A histidine on a surface loop is the landmark of this site, which also takes in a short helix bearing aromatic side chains. The target is TssJ, a type VI secretion system lipoprotein from Zooshikellaceae, and the binder is a helical miniprotein of 85 residues. All structures and binding effects here are computed, and none has been tested experimentally.

Target sequence: MNKWLARWQYNLLFGLLCCVAIMTTGCFKSETKLDLAVEVAPDANPDHSGRPSPVVVKLYELTSPVVFENADFFALYSDPVKVLGASLLGQEEHEFVPGTKSELNLLLNPSTQFVAFLAAYRDIENANWRLVVKVEPLSSNELGLRINRLSLSKQ

Starting binder: MTIAEKLVEKFEKFARKEDPELADKGVDRYNELRDKARNGEELDVDEAQEELDELMKNASPEFKLLMGSAFDHLFWDYEEYKAQQ

Backbone model:
């Protein structure tokens, strides 16, 4: 008689523990992620002799693209905090080698709405060195970046 | 003001914060080569590039980039001037 009551109580306790475990494991956490595939042209970033060079690329996390799209290269490169102000949520720097492919899995600030790329080309006067891409906050984002000879492009 | 001169001016502010002695050496060499070019002297661009590479070999990627770009623009300007002679 007590064996049947104990089994029913055990099943209830086990069921309650499973429900609590499901609730605690179901604590959903939305992150802003960027899966970035980078492809670098074999002829990227030529020096004065035409030799390809490693490319330094700065990534800025932004709430608005406007200041970045209109700012001077050297101001953005040297003092992004001053230039971008409150729109700048994060920054990082990567060096890429001509003729290579890379994959980066980045965790962005949850409020980031744009990712801005600045490529420090040696021939800065003739390069198309900036690219801005909208990202969806609190989601996984996928992006292909191509570093061409003298330009950045979205793939 | 040339692109090379703009690069040196802006780079000097950055470089003096990071490594003022190395910045002085780089700027002094830049000015020497610029003055030779302005005086009509022939530059050995390959030798100058090798000197810069050795001088900067232990510098940060940012330092190498900015100083290297200044020299690249100096050499592009020099080669353009020679082509017009």
């Amino acid at each position: 008689m007590n064996k049947w009551l104990a089994r029913w109580q055990y099943n209830l306790l086990f069921g309650l523990l499973c429900c609590v475990a499901i609730m605690t494991t179901g604590c959903f956490k939305s992150e802003t992620k960027l899966d970035l595939a980078v492809e670098v042209a074999p002829d990227a970033n030529p020096d004065h002799s035409g030799r390809p060079s490693p490319v330094v690329v700065k990534l800025y996390e932004l709430t608005s693209p406007v200041v970045f799209e209109n700012a001077d290269f050297f101001a953005l490169y040297s003092d992004p905090v001053k230039v971008l102000g409150a729109s700048l949520l994060g920054q990082e720097e990567h060096e890429f080698v001509p003729g290579t492919k890379s994959e980066l899995n980045l965790l962005l600030n949850p409020s980031t709405q744009f990712v801005a790329f600045l490529a420090a080309y040696r021939d800065i006067e003739n390069a198309n060195w900036r690219l801005v891409v909208k990202v969806e906050p609190l989601s996984s984002n996928e992006l292909g970046l191509r570093i061409n000879r003298l330009s950045l492009s979205k793939q | 003001m040339t692109i090379a001169e703009k690069l040196v001016e802006k780079f000097e502010k950055f470089a003096r914060k990071e490594d003022p002695e190395l910045a002085d050496k780089g700027v002094d060499r830049y000015n020497e080569l610029r003055d030779k070019a302005r005086n009509g002297e022939e530059l050995d661009v390959d030798e100058a590039q090798e000197e810069l590479d050795e001088l900067m070999k232990n510098a940060s990627p940012e330092f190498k980039l900015l100083m290297g770009s200044a020299f690249d623009h100096l050499f592009w300007d020099y080669e353009e001037y020679k082509a017009q002679q």

Each round edits the incumbent, the best binder so far, and is judged against it.

Is the predicted effect of Glu62Asp on affinity positive, negative or null?

Result: Null, so the incumbent stays. In binder helix 4, Glu62 packs against target Tyr77, whereas the shorter Asp hydrogen-bonds to it. Both leave a negative charge near target Glu93.

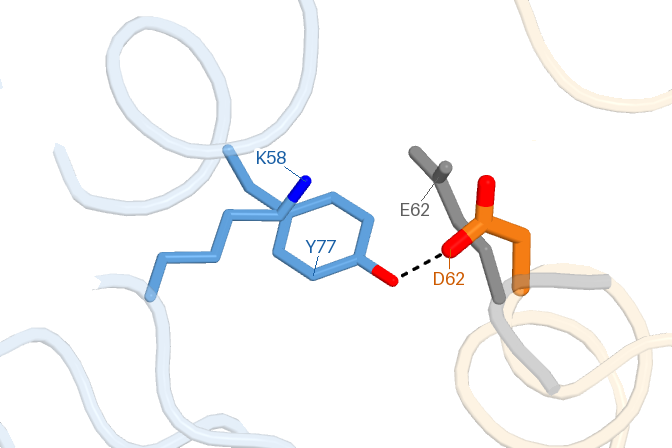
Glu62Asp near target Lys58 and Tyr77, with the old side chain gray, the new one orange and target residues blue. Throughout, dashed lines are the polar contacts of just the one model drawn; a bond that most other predictions lack is treated as absent in the text.

Do His73Leu and Phe75Trp together make a better or a worse binder?

Result: A far worse one, by prediction. In helix 4, His73 hydrogen-bonds to the backbone of target Arg122 and packs on target Asp123, while Phe75 rests on target His48. The variant has no reliable pose, and neither edit can be singled out.

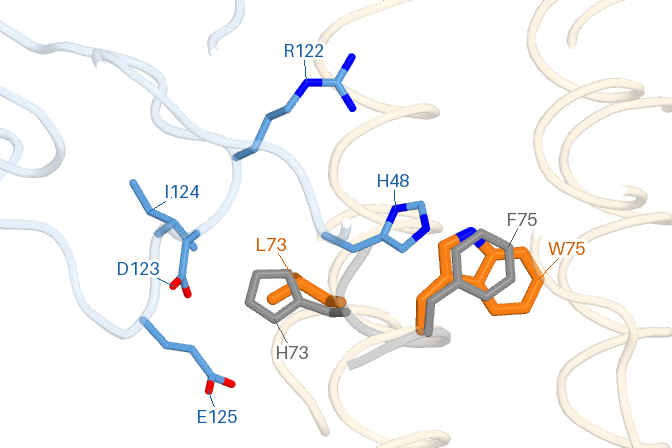
His73Leu and Phe75Trp with target His48, Arg122 and Asp123.

Is the Trp76Leu variant worse at binding than the incumbent?

Result: Yes, it is predicted to be worse. Trp76, in helix 4, spans two target loops, touching Asp47, His48, Arg122 and Asp123. The variant cannot be placed confidently; leucine may be too small to bridge them.

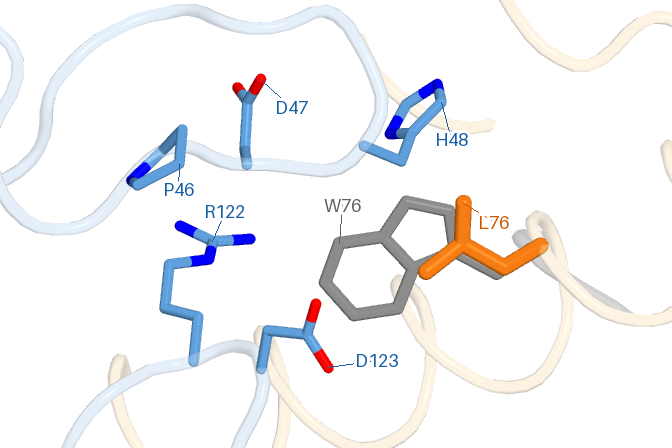
Trp76Leu with target Asp47, His48, Arg122 and Asp123.

Is there any binding benefit from Leu65Lys?

Result: None; it is a large predicted liability. Leu65, in helix 4, packs against target Tyr77 and Ala120. Lysine yields no dependable pose, perhaps because a charge is costly to bury on this nonpolar patch.

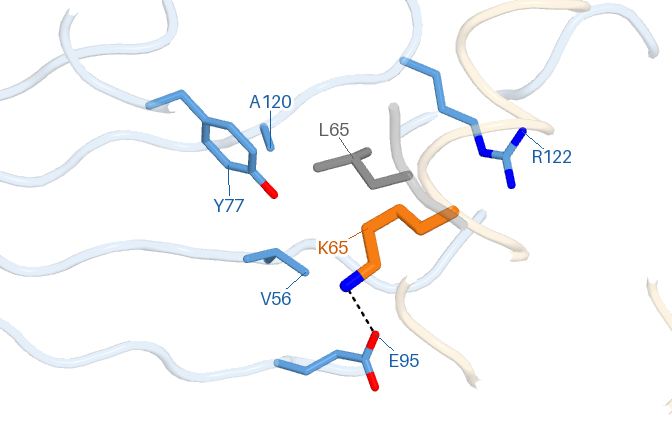
Leu65Lys with target Val56, Tyr77 and Ala120.

Does Asp72Asn compromise recognition of the target?

Result: Yes, severely in the prediction. Asp72, in helix 4, packs on target Asp47 and His48, hydrogen-bonds to that histidine's backbone and side chain, and forms a salt bridge with target Arg122. The variant's pose is uncertain. Asparagine is similar in size but neutral, which suggests the charge matters.

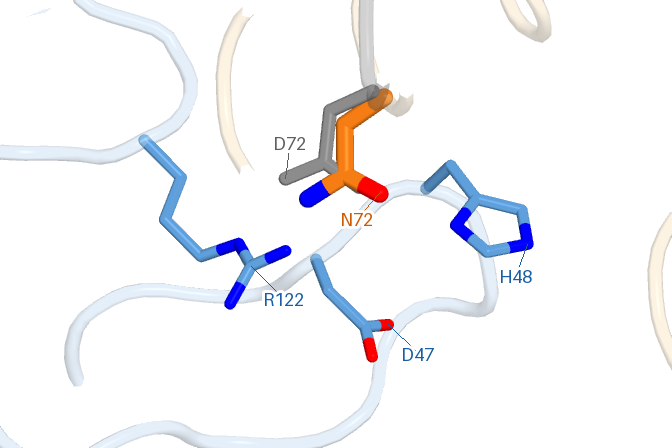
Asp72Asn, laid onto the earlier design's pose, with target Asp47, His48 and Arg122.

Is the effect of Lys10Ile on affinity positive, negative or null?

Result: Strongly positive in the model, making this the incumbent. In helix 1, Lys10 packs only on target Phe74, while Ile also reaches target Tyr77 and Ser78. A branched hydrocarbon seems to suit this aromatic surface. Binder Leu7, Lys13 and Phe14 gain contacts with target Ile124, Ser78 and Tyr77 respectively, though binder Trp76 loses target Asp47.

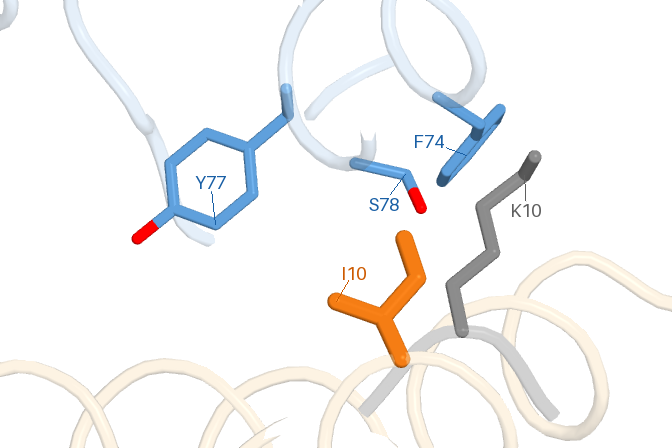
Lys10Ile with target Phe74, Tyr77 and Ser78, the old binder laid onto the new pose.

Does Ile10Asp make a better or a worse binder?

Result: A much worse one is predicted. Asp only grazes target Phe74 and Ser78 and leaves target Tyr77, and the contacts just gained by binder Leu7, Lys13 and Phe14 vanish. A short, charged side chain probably cannot cover the aromatic rings.

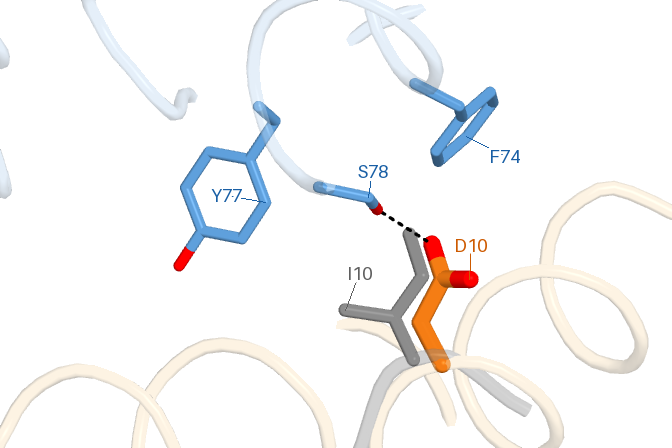
Ile10Asp with target Phe74, Tyr77 and Ser78.

Is the Gln49Arg variant worse at binding than the incumbent?

Result: No, it is predicted to be better, and it takes over. In helix 3, Gln49 now only brushes target Arg51, and Arg just brushes target Asp47 and Ser49. Binder Ile3 replaces Leu7 against target Ile124. These small shifts do not clearly explain the gain.

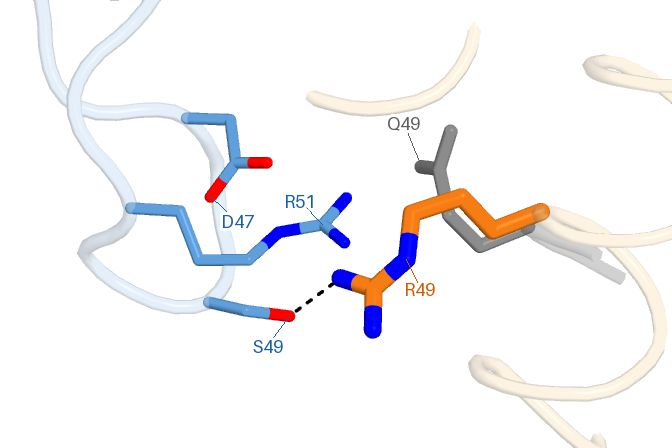
Gln49Arg with target Asp47, Ser49 and Arg51.

Is there any binding benefit from Leu66Val?

Result: None; modelled binding suffers greatly. Both side chains pack on target Tyr77 from helix 4, so the contacts leave the loss unexplained. Valine's shorter reach or lower helix propensity may contribute.

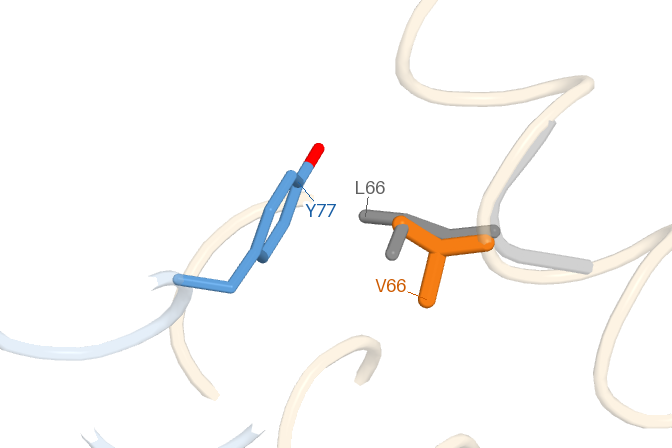
Leu66Val with target Tyr77.

Does Arg49Gly compromise recognition of the target?

Result: Yes, predicted recognition weakens. Arginine's light touch on target Asp47 and Ser49 gives way to no lasting contact. Glycine may also loosen helix 3.

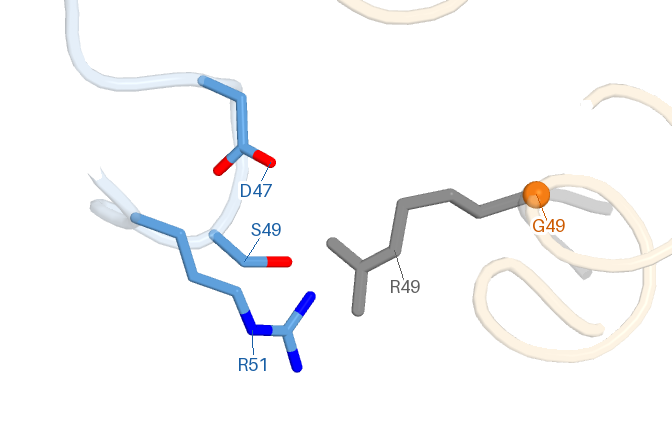
Arg49Gly with target Asp47, Ser49 and Arg51.

Is the joint effect of Leu7Phe and Ser69Ala on affinity positive, negative or null?

Result: Positive by prediction, and both edits are kept. In helix 1, Leu7 packs on target Phe74, while the larger Phe adds target Phe73 and Ile124. In helix 4, Ser69 skims target Tyr121 and Arg122, and Ala skims only the latter. Binder Asp53 gains a salt bridge with target Arg51, while binder Ile3 and Glu62 stop packing on target Ile124 and Tyr77 respectively. Fuller aromatic packing is a plausible cause, but neither edit is tested alone.

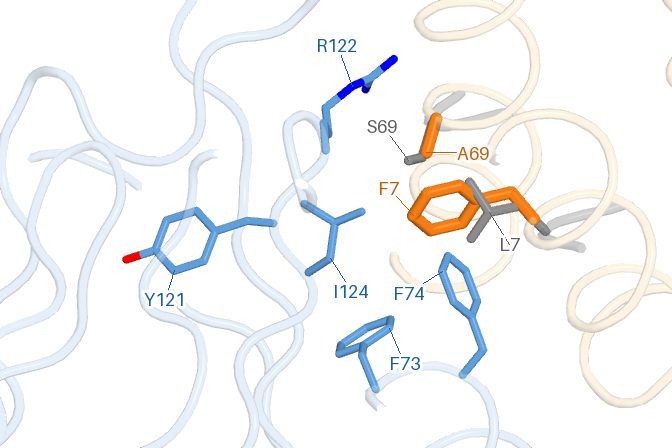
Leu7Phe and Ser69Ala with target Phe73, Phe74, Tyr121, Arg122 and Ile124.

Does Glu62Asp make this incumbent a better or a worse binder?

Result: Neither; predicted binding stays comparable, and Glu62 remains. Asp keeps the hydrogen bond to target Tyr77 and adds a salt bridge with target Lys58. Binder Arg49 and Asp53 lose target Arg51, possibly offsetting that gain.

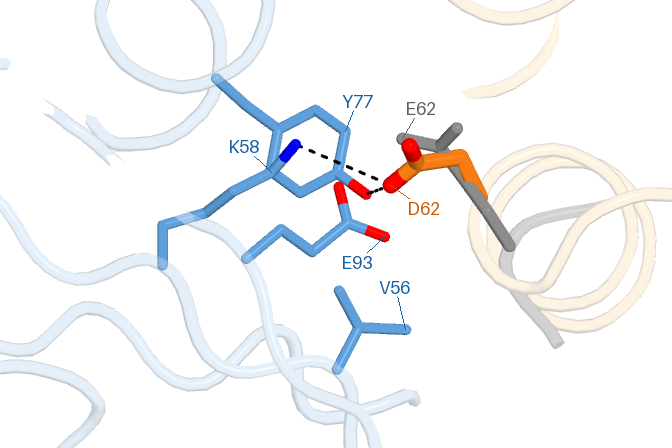
Glu62Asp with target Lys58, Tyr77 and Glu93.

Is the Asp46Glu variant worse at binding than the incumbent?

Result: No, it is predicted to be equivalent and is set aside. Neither acid makes steady contact with the target from this spot in helix 3.

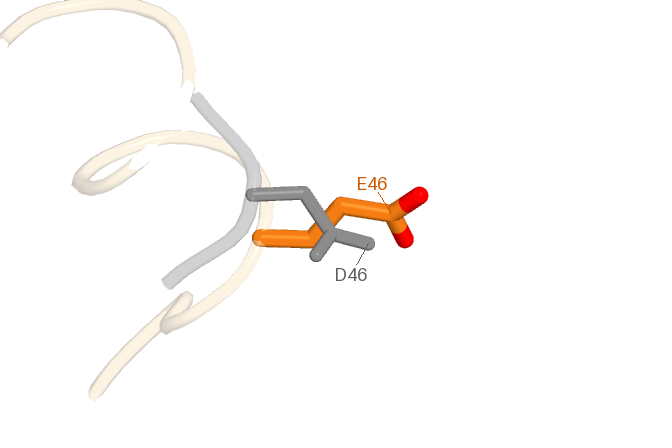
Asp46Glu, with no target residue close enough to draw.

Is there any binding benefit from Phe14Lys?

Result: No predicted benefit or harm, so Phe14 stays. It packs on target Tyr77 and Ser78 from helix 1, whereas Lys sits near the like charge of target Lys58. Binder contacts with target Arg51 also go, and the contacts do not explain why so little changes.

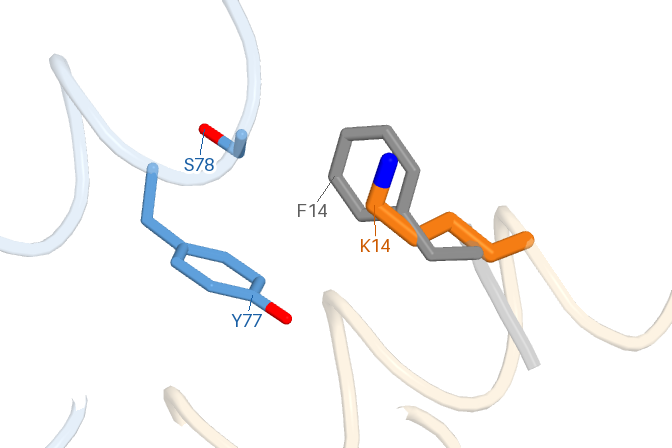
Phe14Lys with target Tyr77 and Ser78.

Does Lys6Met compromise recognition of the target?

Result: No, modelled recognition is about the same, and the incumbent holds. Both residues pack on target Phe74 from helix 1, so a long, flexible chain seems sufficient, charged or not.

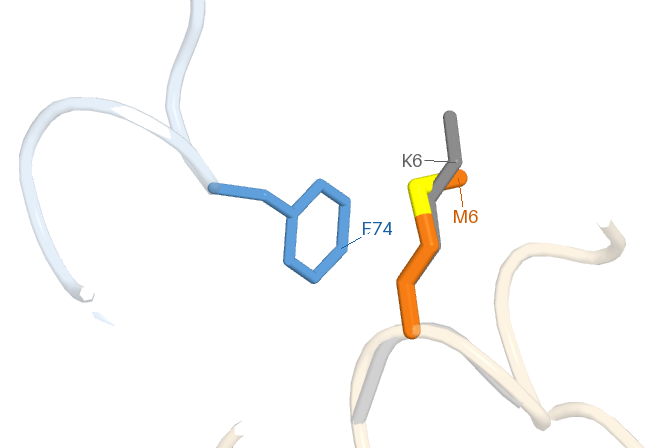
Lys6Met with target Phe74.

Is the effect of His73Trp on affinity positive, negative or null?

Result: Null in the prediction, so His73 stays. Trp preserves the hydrogen bond to the backbone of target Arg122 and adds packing on target Asp123 and Glu125. Both rings carry an NH donor, which may matter more than size.

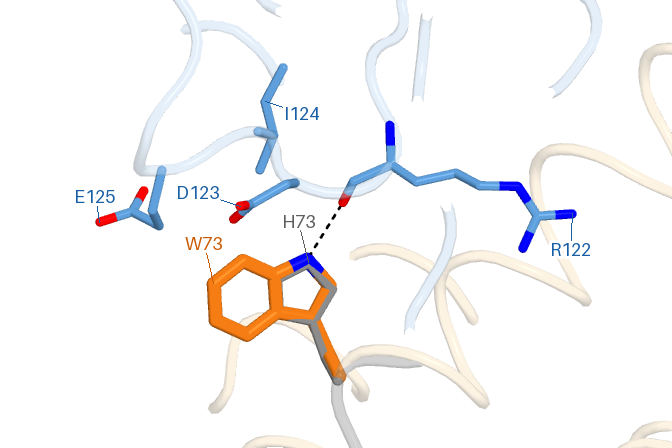
His73Trp with target Arg122, Asp123 and Glu125.

Does Ile10Lys make a better or a worse binder?

Result: A worse one is expected. Lys keeps target Phe74 and hydrogen-bonds to target Ser78 but gives up target Tyr77. Binder Lys13 gains a salt bridge with target Asp79, yet these polar contacts apparently cannot replace the nonpolar packing.

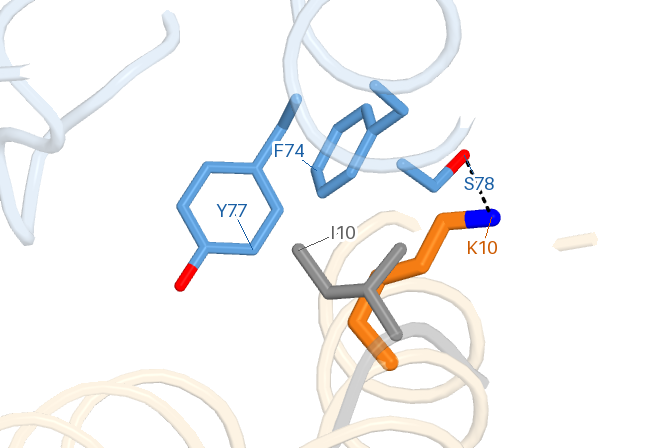
Ile10Lys with target Phe74, Tyr77 and Ser78.

Is the Gly68Glu variant worse at binding than the incumbent?

Result: No, predicted binding is equivalent, and Gly68 remains. In helix 4, Glu retains the backbone hydrogen bond to target Arg122 and adds packing and a salt bridge there. Binder Arg49 and Asp53 lose target Arg51, which may cancel the gain.

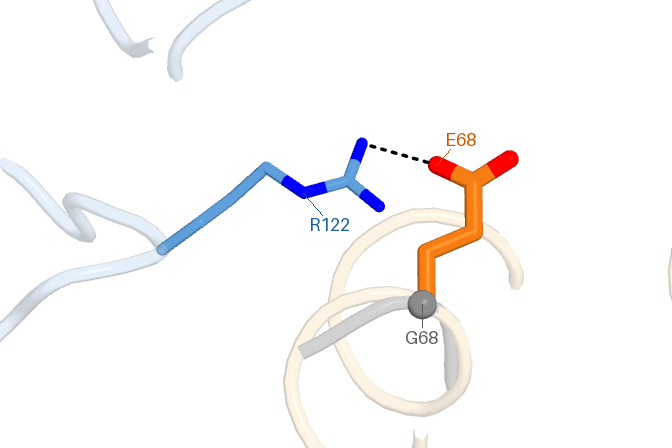
Gly68Glu with target Arg122.

The best design carries Leu7Phe, Lys10Ile, Gln49Arg and Ser69Ala. It has a confidently modelled interface and is predicted to bind far better than the starting binder.

Final binder: MTIAEKFVEIFEKFARKEDPELADKGVDRYNELRDKARNGEELDVDEAREELDELMKNASPEFKLLMGAAFDHLFWDYEEYKAQQ

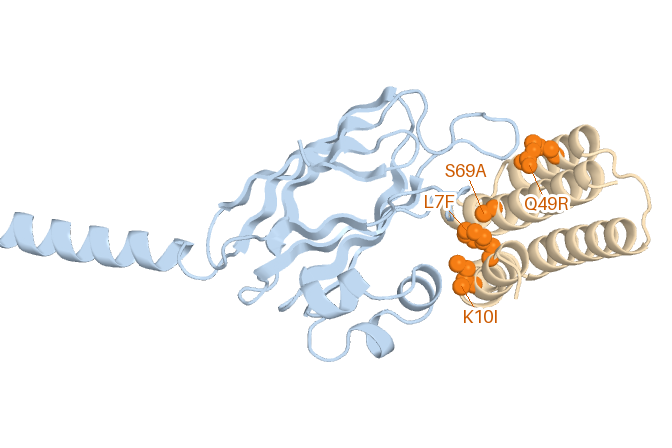
The final complex, with the target pale blue, the binder pale orange and the side chains that differ from the start as orange spheres.

Against the target's Phe73, Phe74 and Tyr77, the predictions favor nonpolar side chains: Ile at binder position 10, Leu at 66 and probably Phe at 7, the last tested only alongside Ala69. They also favor Leu at binder position 65, which ends up against target Val56 and Ala120. At the target loops bearing His48 and Arg122, they favor the binder's negative Asp72 and broad Trp76, with His or Trp at 73. Arg is preferred at binder position 49, for unclear reasons.

The predictions argue against charge at binder positions 10 and 65, neutralizing Asp72, shrinking Leu66 or Trp76, glycine at 49, and pairing Leu73 with Trp75. Binder positions 6, 14, 46, 62 and 68 tolerate the edits tried, and the extra salt bridges from 62 and 68 bring no net predicted gain.